# Editing a nanobody against an AlpA family phage regulatory protein

The target, from Marivivens: MRPTRIIRLKEALYRTGYTRAGWYRAMHRDPLFPQPVKLSERCIGFREADIDALIERLTTQAAEGVRDA

The starting nanobody, numbered sequentially: QVQLVESGGGLVQAGGSLRLSCAASGRTFEDMTMGWFRQAPGKEREIVGAINLFLGGTYYADSVRGRVTISRDYAQNTVYLQMNSLKPEDTAVYYCAAAEVDDDGDIPESDEYDYWGQGTQVTVSS

This is the structural model for those sequences.
Amino acid sequence: MRPTRIIRLKEALYRTGYTRAGWYRAMHRDPLFPQPVKLSERCIGFREADIDALIERLTTQAAEGVRDA
Amino acid sequence: QVQLVESGGGLVQAGGSLRLSCAASGRTFEDMTMGWFRQAPGKEREIVGAINLFLGGTYYADSVRGRVTISRDYAQNTVYLQMNSLKPEDTAVYYCAAAEVDDDGDIPESDEYDYWGQGTQVTVSS
Repeated sequence: MRPTRIIRLKEALYRTGYTRAGWYRAMHRDPLFPQPVKLSERCIGFREADIDALIERLTTQAAEGVRDA
Repeated sequence: QVQLVESGGGLVQAGGSLRLSCAASGRTFEDMTMGWFRQAPGKEREIVGAINLFLGGTYYADSVRGRVTISRDYAQNTVYLQMNSLKPEDTAVYYCAAAEVDDDGDIPESDEYDYWGQGTQVTVSS
């Protein structure tokens, strides 16, 4: 099992292509969307594995075509 | 611009509970961190806690940890401060404040809040 890295919000948006508004909406609509983790009292991030899983789901959806908007 | 209005203050007996509300107006509510601050007479204003409205992360000062909870009502653009086990030293004017969320979504330090409400008095009697 490899160590899980923590990705900050800016990098998560860059990797996934989401806008901040899109990320906000997706996070609140989709219970499987990456959830923030606490790094310290004031700092949060995301598990890289969760970001990778999101990217994989997005690319699988693109390969199968859009069935529903 | 963001406008903030606090409500819910009042007189409560020690050991009691009180819920403060902060109603916000503005198109950038989701891009804000909301903080609760308090100031007792003759003392400096201090943070009680904060919530990143975008990511949902919370912060609580050590003096109130375990006794307060900050939450958000998504539909009403309102942030709450639930205070339990109140003590006379919690007597203060409580302020809601807001800051823009930075690129990484960190909760700002106490001196980084740009928007402030007018405050609501909380008095805890012994």

All structures and binding effects here come from computation, not measurement.

## Design 1

Problem: Binder L55 packs against target L9, M27 and I44, D104 against R8, and I107 and E109 against R42. With L55K/D104E/I107D/E109G, is predicted binding tightened or loosened?

Solution: Loosened, with no reliable pose, so the start remains the working design. Burying lysine among hydrophobic residues may be one cost.

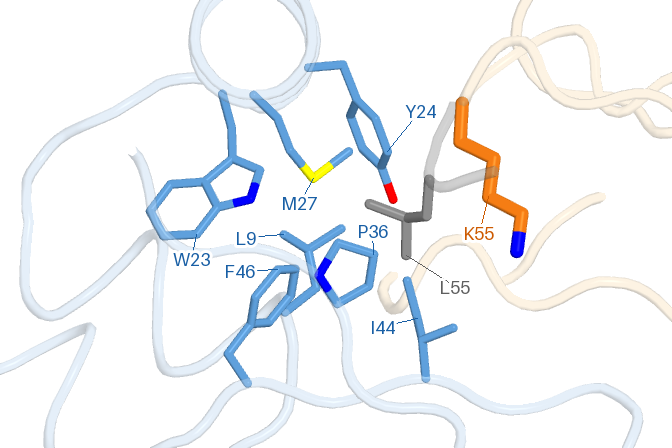
L55K is shown near target L9, M27 and I44, with the old side chain gray, the new orange and target residues blue. Each close-up shows one of several predicted models, with close polar atoms joined by dashes; the discussion ignores those that don't recur across predictions.

## Design 2

Problem: Binder N52 makes no steady contact, while D104 touches target R8. Is N52Y/D104G predicted to bind better than the working design?

Solution: No, it binds more poorly in the model, and its placement is uncertain. Either edit could be responsible.

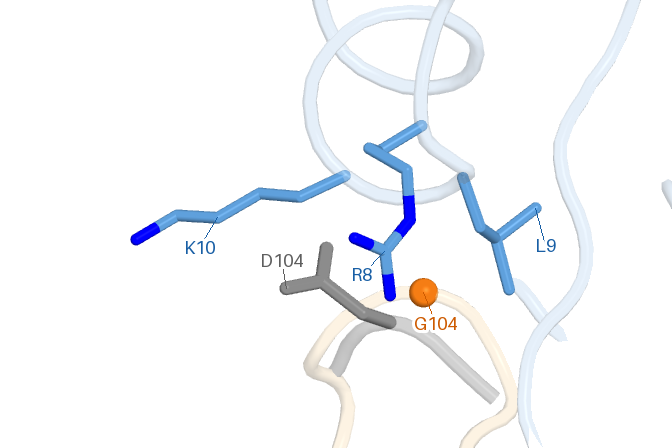
D104G is shown with target R8, L9 and K10.

## Design 3

Problem: L55 sits in the target's hydrophobic patch, and P108's backbone hydrogen-bonds to target R42. Does L55N/P108A gain or lose predicted affinity?

Solution: It loses affinity and has no dependable pose. Asparagine may suit the patch poorly, or removing proline may relax CDR3.

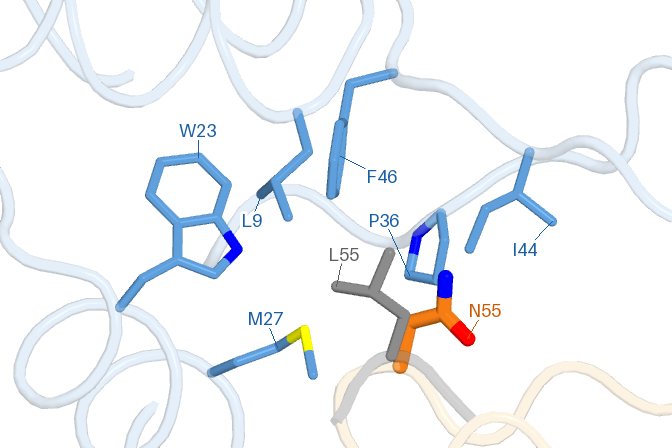
L55N is shown with target L9, M27 and I44.

## Design 4

Problem: F54 contacts target L9, R20, W23 and Y24. D103 bonds to target K10, while D104 and D106 meet R8. Does F54P/D103K/D104S/D106E do anything to predicted binding?

Solution: Yes, it weakens it, leaving the pose unresolved. Placing lysine beside the target's positive K10 is one plausible cause.

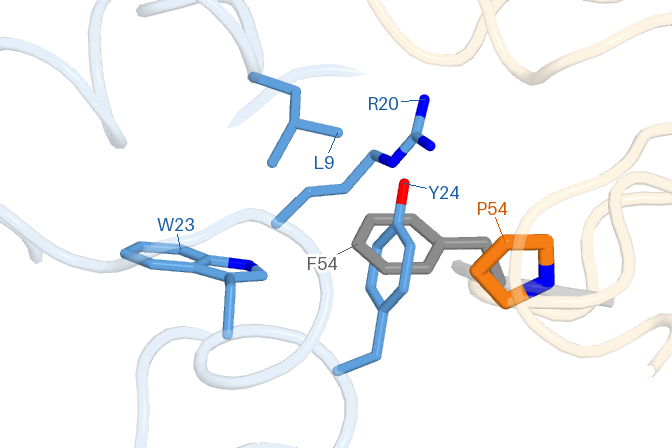
F54P is shown with target L9, R20, W23 and Y24.

## Design 5

Problem: D102 in CDR3 only grazes target R20. What is the net predicted effect of D102S?

Solution: Essentially none, so it is not kept. S102's backbone hydrogen-bonds to R20, while binder D104 loses contact with target R8, perhaps an even trade.

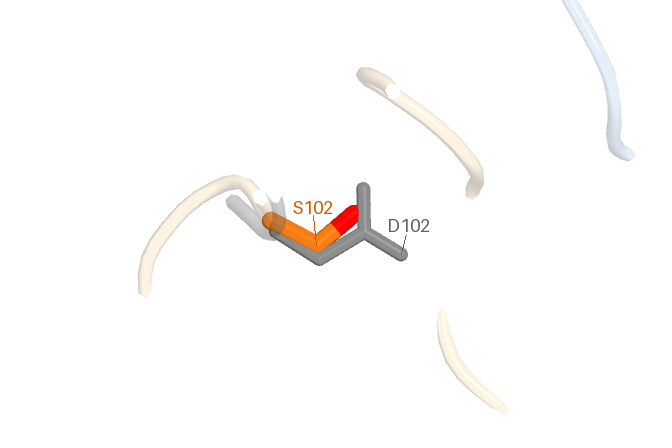
D102S is shown with no target residue close enough to draw.

## Design 6

Problem: E30 in CDR1 rests against target Y24. Does E30I tighten or loosen modelled binding?

Solution: Seemingly neither, and E30 stays. Isoleucine also rests against Y24, suggesting that this contact needs no negative charge.

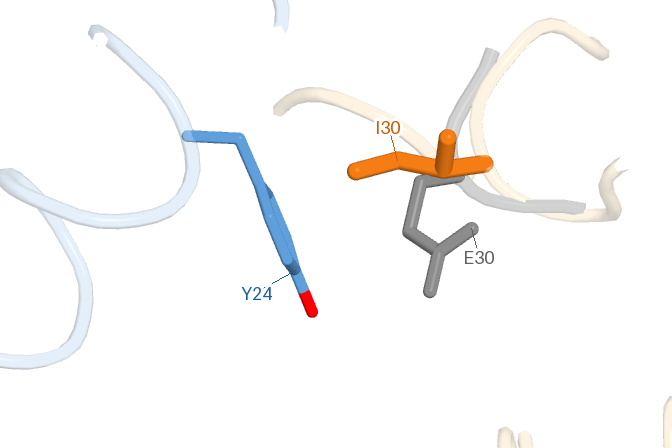
E30I is shown with target Y24.

## Design 7

Problem: F54 lies against target L9, R20, W23 and Y24, and T58's backbone bonds to target K38. Would F54I/T58M make a better binder in the model?

Solution: No, it is on par and is set aside. Its pose is uncertain, so contacts cannot explain the tie.

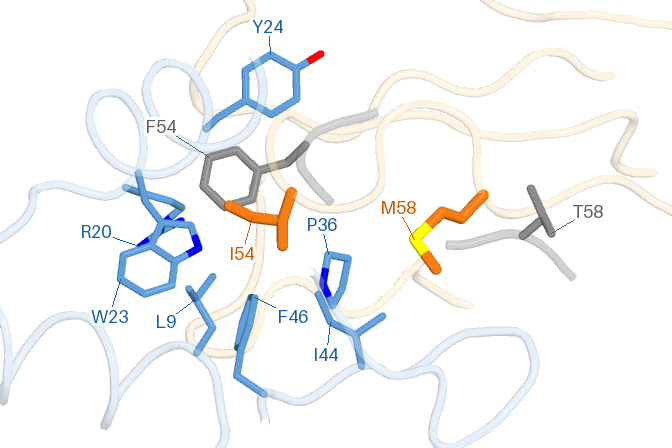
F54I/T58M is shown with target W23, Y24, P36 and I44.

## Design 8

Problem: D31 forms a salt bridge with target R20, which D102 brushes. Tell me whether D31W/D102Y is expected to gain or lose affinity.

Solution: It is expected to lose affinity, and no clear pose emerges. Replacing both acids near an arginine with bulky rings may sacrifice attraction or cause crowding.

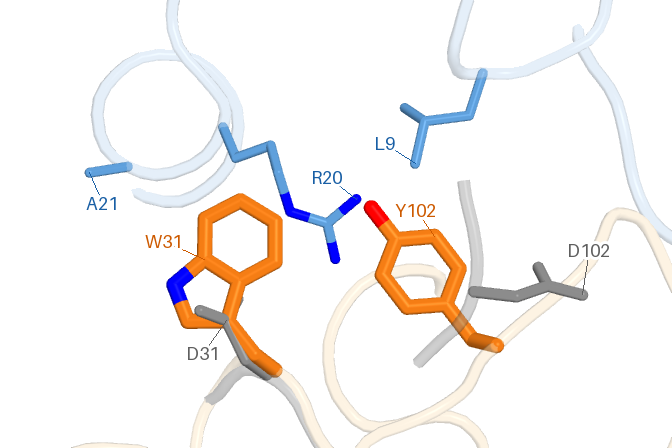
D31W/D102Y is shown with target L9, R20 and A21.

## Design 9

Problem: D104 in CDR3 leans on target R8. Does D104N affect computed binding at all?

Solution: Yes, it strengthens it, and this becomes the working design. N104 keeps the R8 contact and adds a hydrogen bond to target K10's backbone. A likely reason is that an amide can donate hydrogen bonds, which a carboxylate cannot.

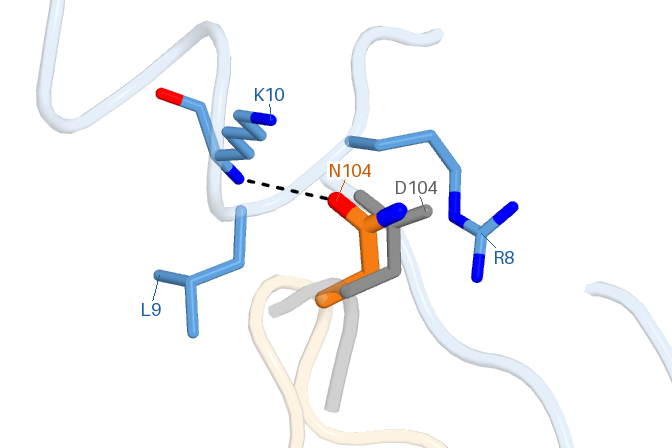
D104N is shown with target R8, L9 and K10.

## Design 10

Problem: I107 packs against target R42, and their backbones hydrogen-bond. What net effect is predicted for I107S?

Solution: A net loss, without a trustworthy pose. Serine could still make the backbone bond, so the missing hydrophobic bulk probably matters.

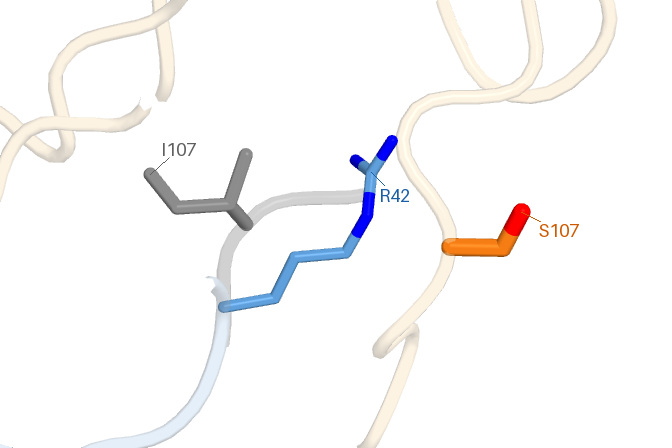
I107S is shown with target R42.

## Design 11

Problem: G57 in CDR2 has no steady contact, and D102's backbone now bonds to target R20. With G57T/D102N, is predicted binding tighter or looser?

Solution: Tighter, by the look of it, and both edits carry forward. T57 reaches target P36 and I44, N102 retains the backbone bond, and binder E30 slips off target Y24. The added hydrophobic contact may explain the gain, though neither edit is tested alone.

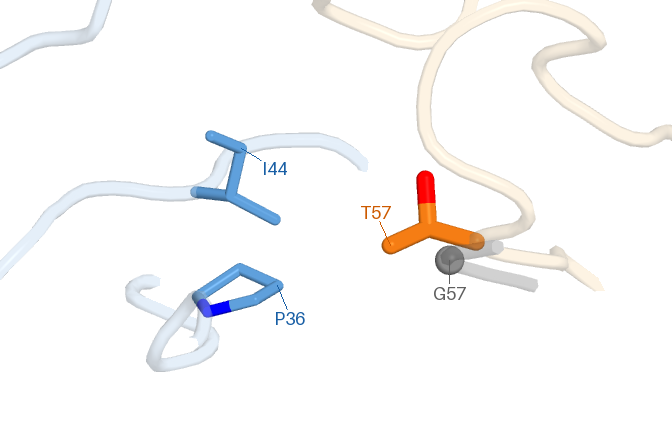
G57T is shown with target P36 and I44.

## Design 12

Problem: L55 now contacts target L9 and I44. Is L55F a better predicted binder than the working design?

Solution: No, they are on par, so L55 stays. The ring also reaches target W23, M27, P36 and F46, and binder D106 gains a bond to I44's backbone. Binder F54 loses target L9, however, which may offset these additions.

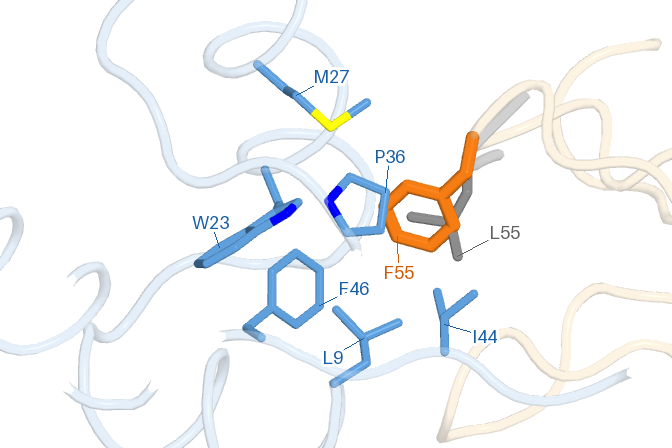
L55F is shown with target L9, W23, M27, P36, I44 and F46.

## Design 13

Problem: D103 and D106 form salt bridges with target K10 and R8, respectively. Does D103Q/D106Y gain or lose affinity in the model?

Solution: It loses a great deal, and the pose is unreliable. Neither replacement is charged, so the lost salt bridges are the likely cause.

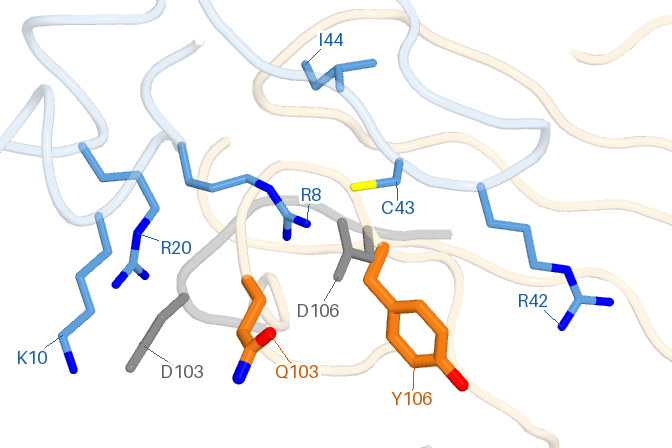
D103Q/D106Y is shown with target R8, K10, R20 and C43.

## Design 14

Problem: In CDR3, N104 bonds to the backbone of target L9 and K10, G105 skims L9, D106 pairs with R8, and I107 holds R42. Does N104L/G105I/D106W/I107A change predicted binding?

Solution: Yes, it weakens it sharply, with no convincing pose. Losing polar bonds and a flexible glycine could both contribute.

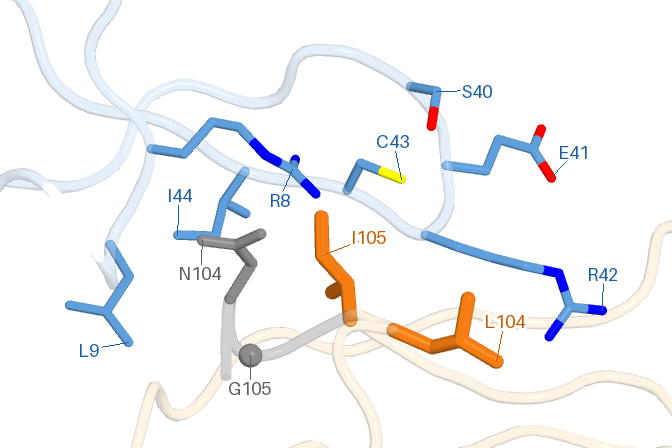
G105I and N104L are shown with target R8, L9, R42 and C43.

## Design 15

Problem: L53 and G105 lightly touch target Y24 and L9, respectively. T57 meets target P36 and I44, and I107 meets R42. What is the net computed effect of L53V/T57I/G105F/I107Q?

Solution: A large net loss, with uncertain placement. Phenylalanine may not fit where glycine sat, and replacing I107 may hurt again.

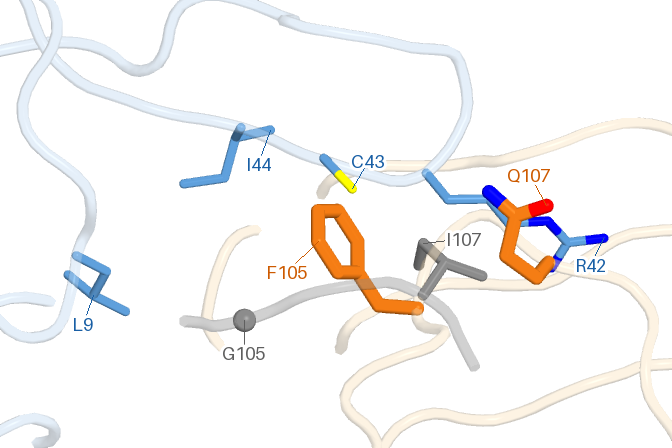
G105F and I107Q are shown with target L9, R42, C43 and I44.

## Design 16

Problem: N104 touches target R8 and bonds to the backbone of L9 and K10. Is modelled binding tightened or loosened by N104Q?

Solution: Seemingly neither, and N104 is retained. Glutamine makes the same contacts, so a longer amide apparently serves equally well.

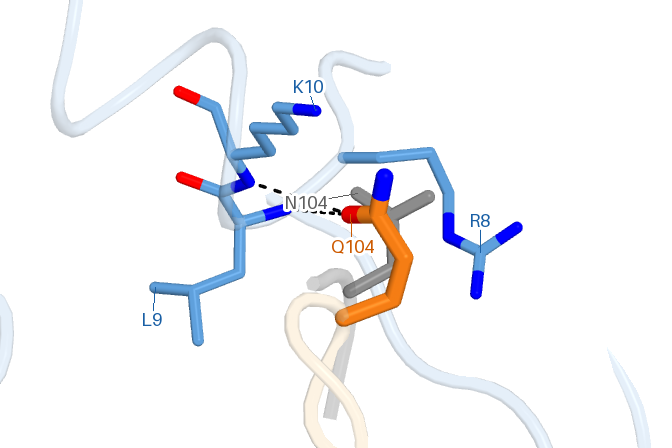
N104Q is shown with target R8, L9 and K10.

## Design 17

Problem: Consider N104 again, with its R8 contact and bonds to the target's backbone. Is N104F expected to bind better?

Solution: No, it is a poorer predicted binder, lacking a settled pose. Phenylalanine's side chain has no polar group, which may be a drawback at this site.

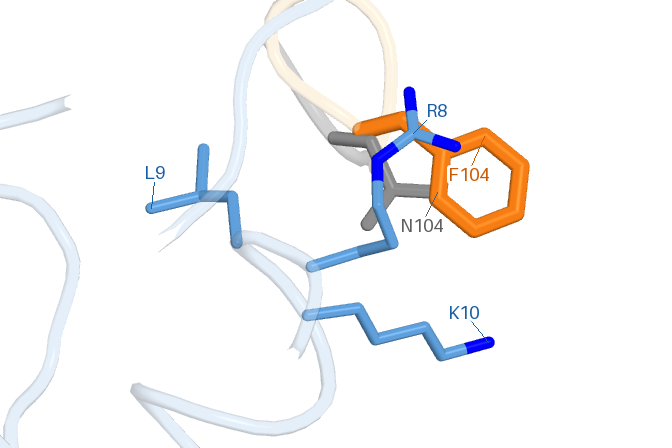
N104F is shown with target R8, L9 and K10.

## Design 18

Problem: E30 grazes target A21 and Y24, L55 contacts L9 and I44, V101 brushes R20, and N104 bonds to the L9 and K10 backbone. Does E30R/L55F/V101M/N104Y gain or lose predicted affinity?

Solution: It gains greatly and becomes the working design. R30 meets target Y24, despite the like charge of R25 nearby. F55 spreads across the hydrophobic patch, while binder F54 trades target L9 for M27. M101 packs against target R20 and bonds to it through the backbone. Y104 gives up the amide's bonds but lies against target R8 and K10, and binder D103 regains its backbone bond with K10.

Broader packing may explain the gain, but no single edit can be credited. L55F alone was neutral, and the contacts do not show why tyrosine is tolerated at 104 when phenylalanine fared poorly.

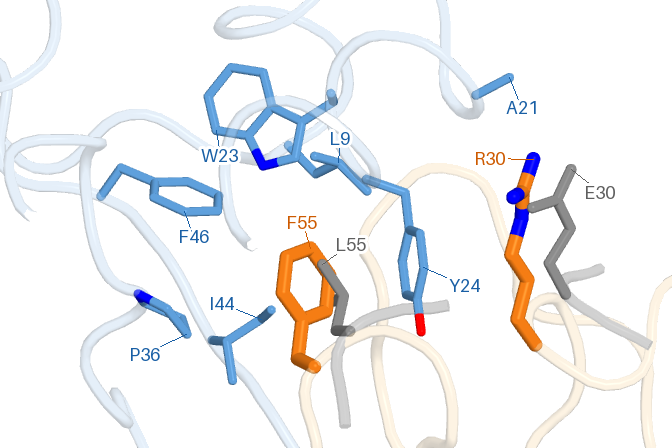
L55F and E30R are shown with target L9, Y24, P36, I44 and F46.

## What the target wants

The best design overall is design 18, with a confidently modelled interface and far stronger predicted binding than the start: QVQLVESGGGLVQAGGSLRLSCAASGRTFRDMTMGWFRQAPGKEREIVGAINLFFGTTYYADSVRGRVTISRDYAQNTVYLQMNSLKPEDTAVYYCAAAEMNDYGDIPESDEYDYWGQGTQVTVSS

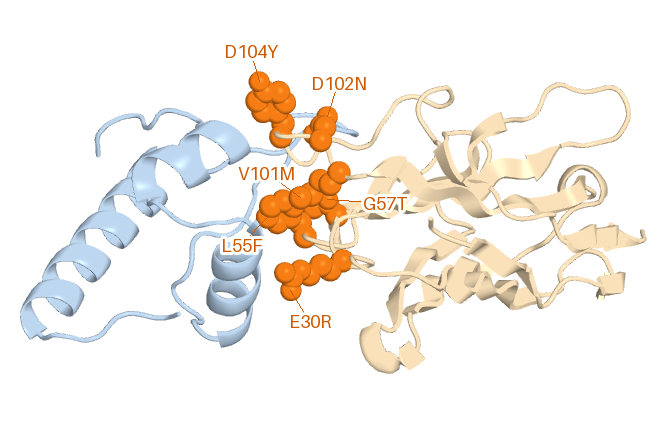
The whole final complex shows the target in pale blue, the binder in pale orange and side chains changed from the start as orange spheres.

The predictions favor hydrophobic CDR2 side chains. Binder F54 covers target W23 and Y24, leucine or phenylalanine at 55 fills the patch around L9 and I44, and T57 adds contact at its edge.

In CDR3, they favor acids facing the target's basic residues: D103 with K10 and R20, D106 with R8, and E109 with R42. Binder I107 supplies packing against R42, and M101 against R20. Position 104 prefers an amide to aspartate, and takes tyrosine in the final combination. Positions 30 and 102 appear more tolerant.

The predictions discourage shrinking I107 to serine, placing phenylalanine alone at 104, and removing the D103 and D106 charges together. Polar residues at 55 and bulky ones at 105 also look best avoided, although they were only tried alongside other edits.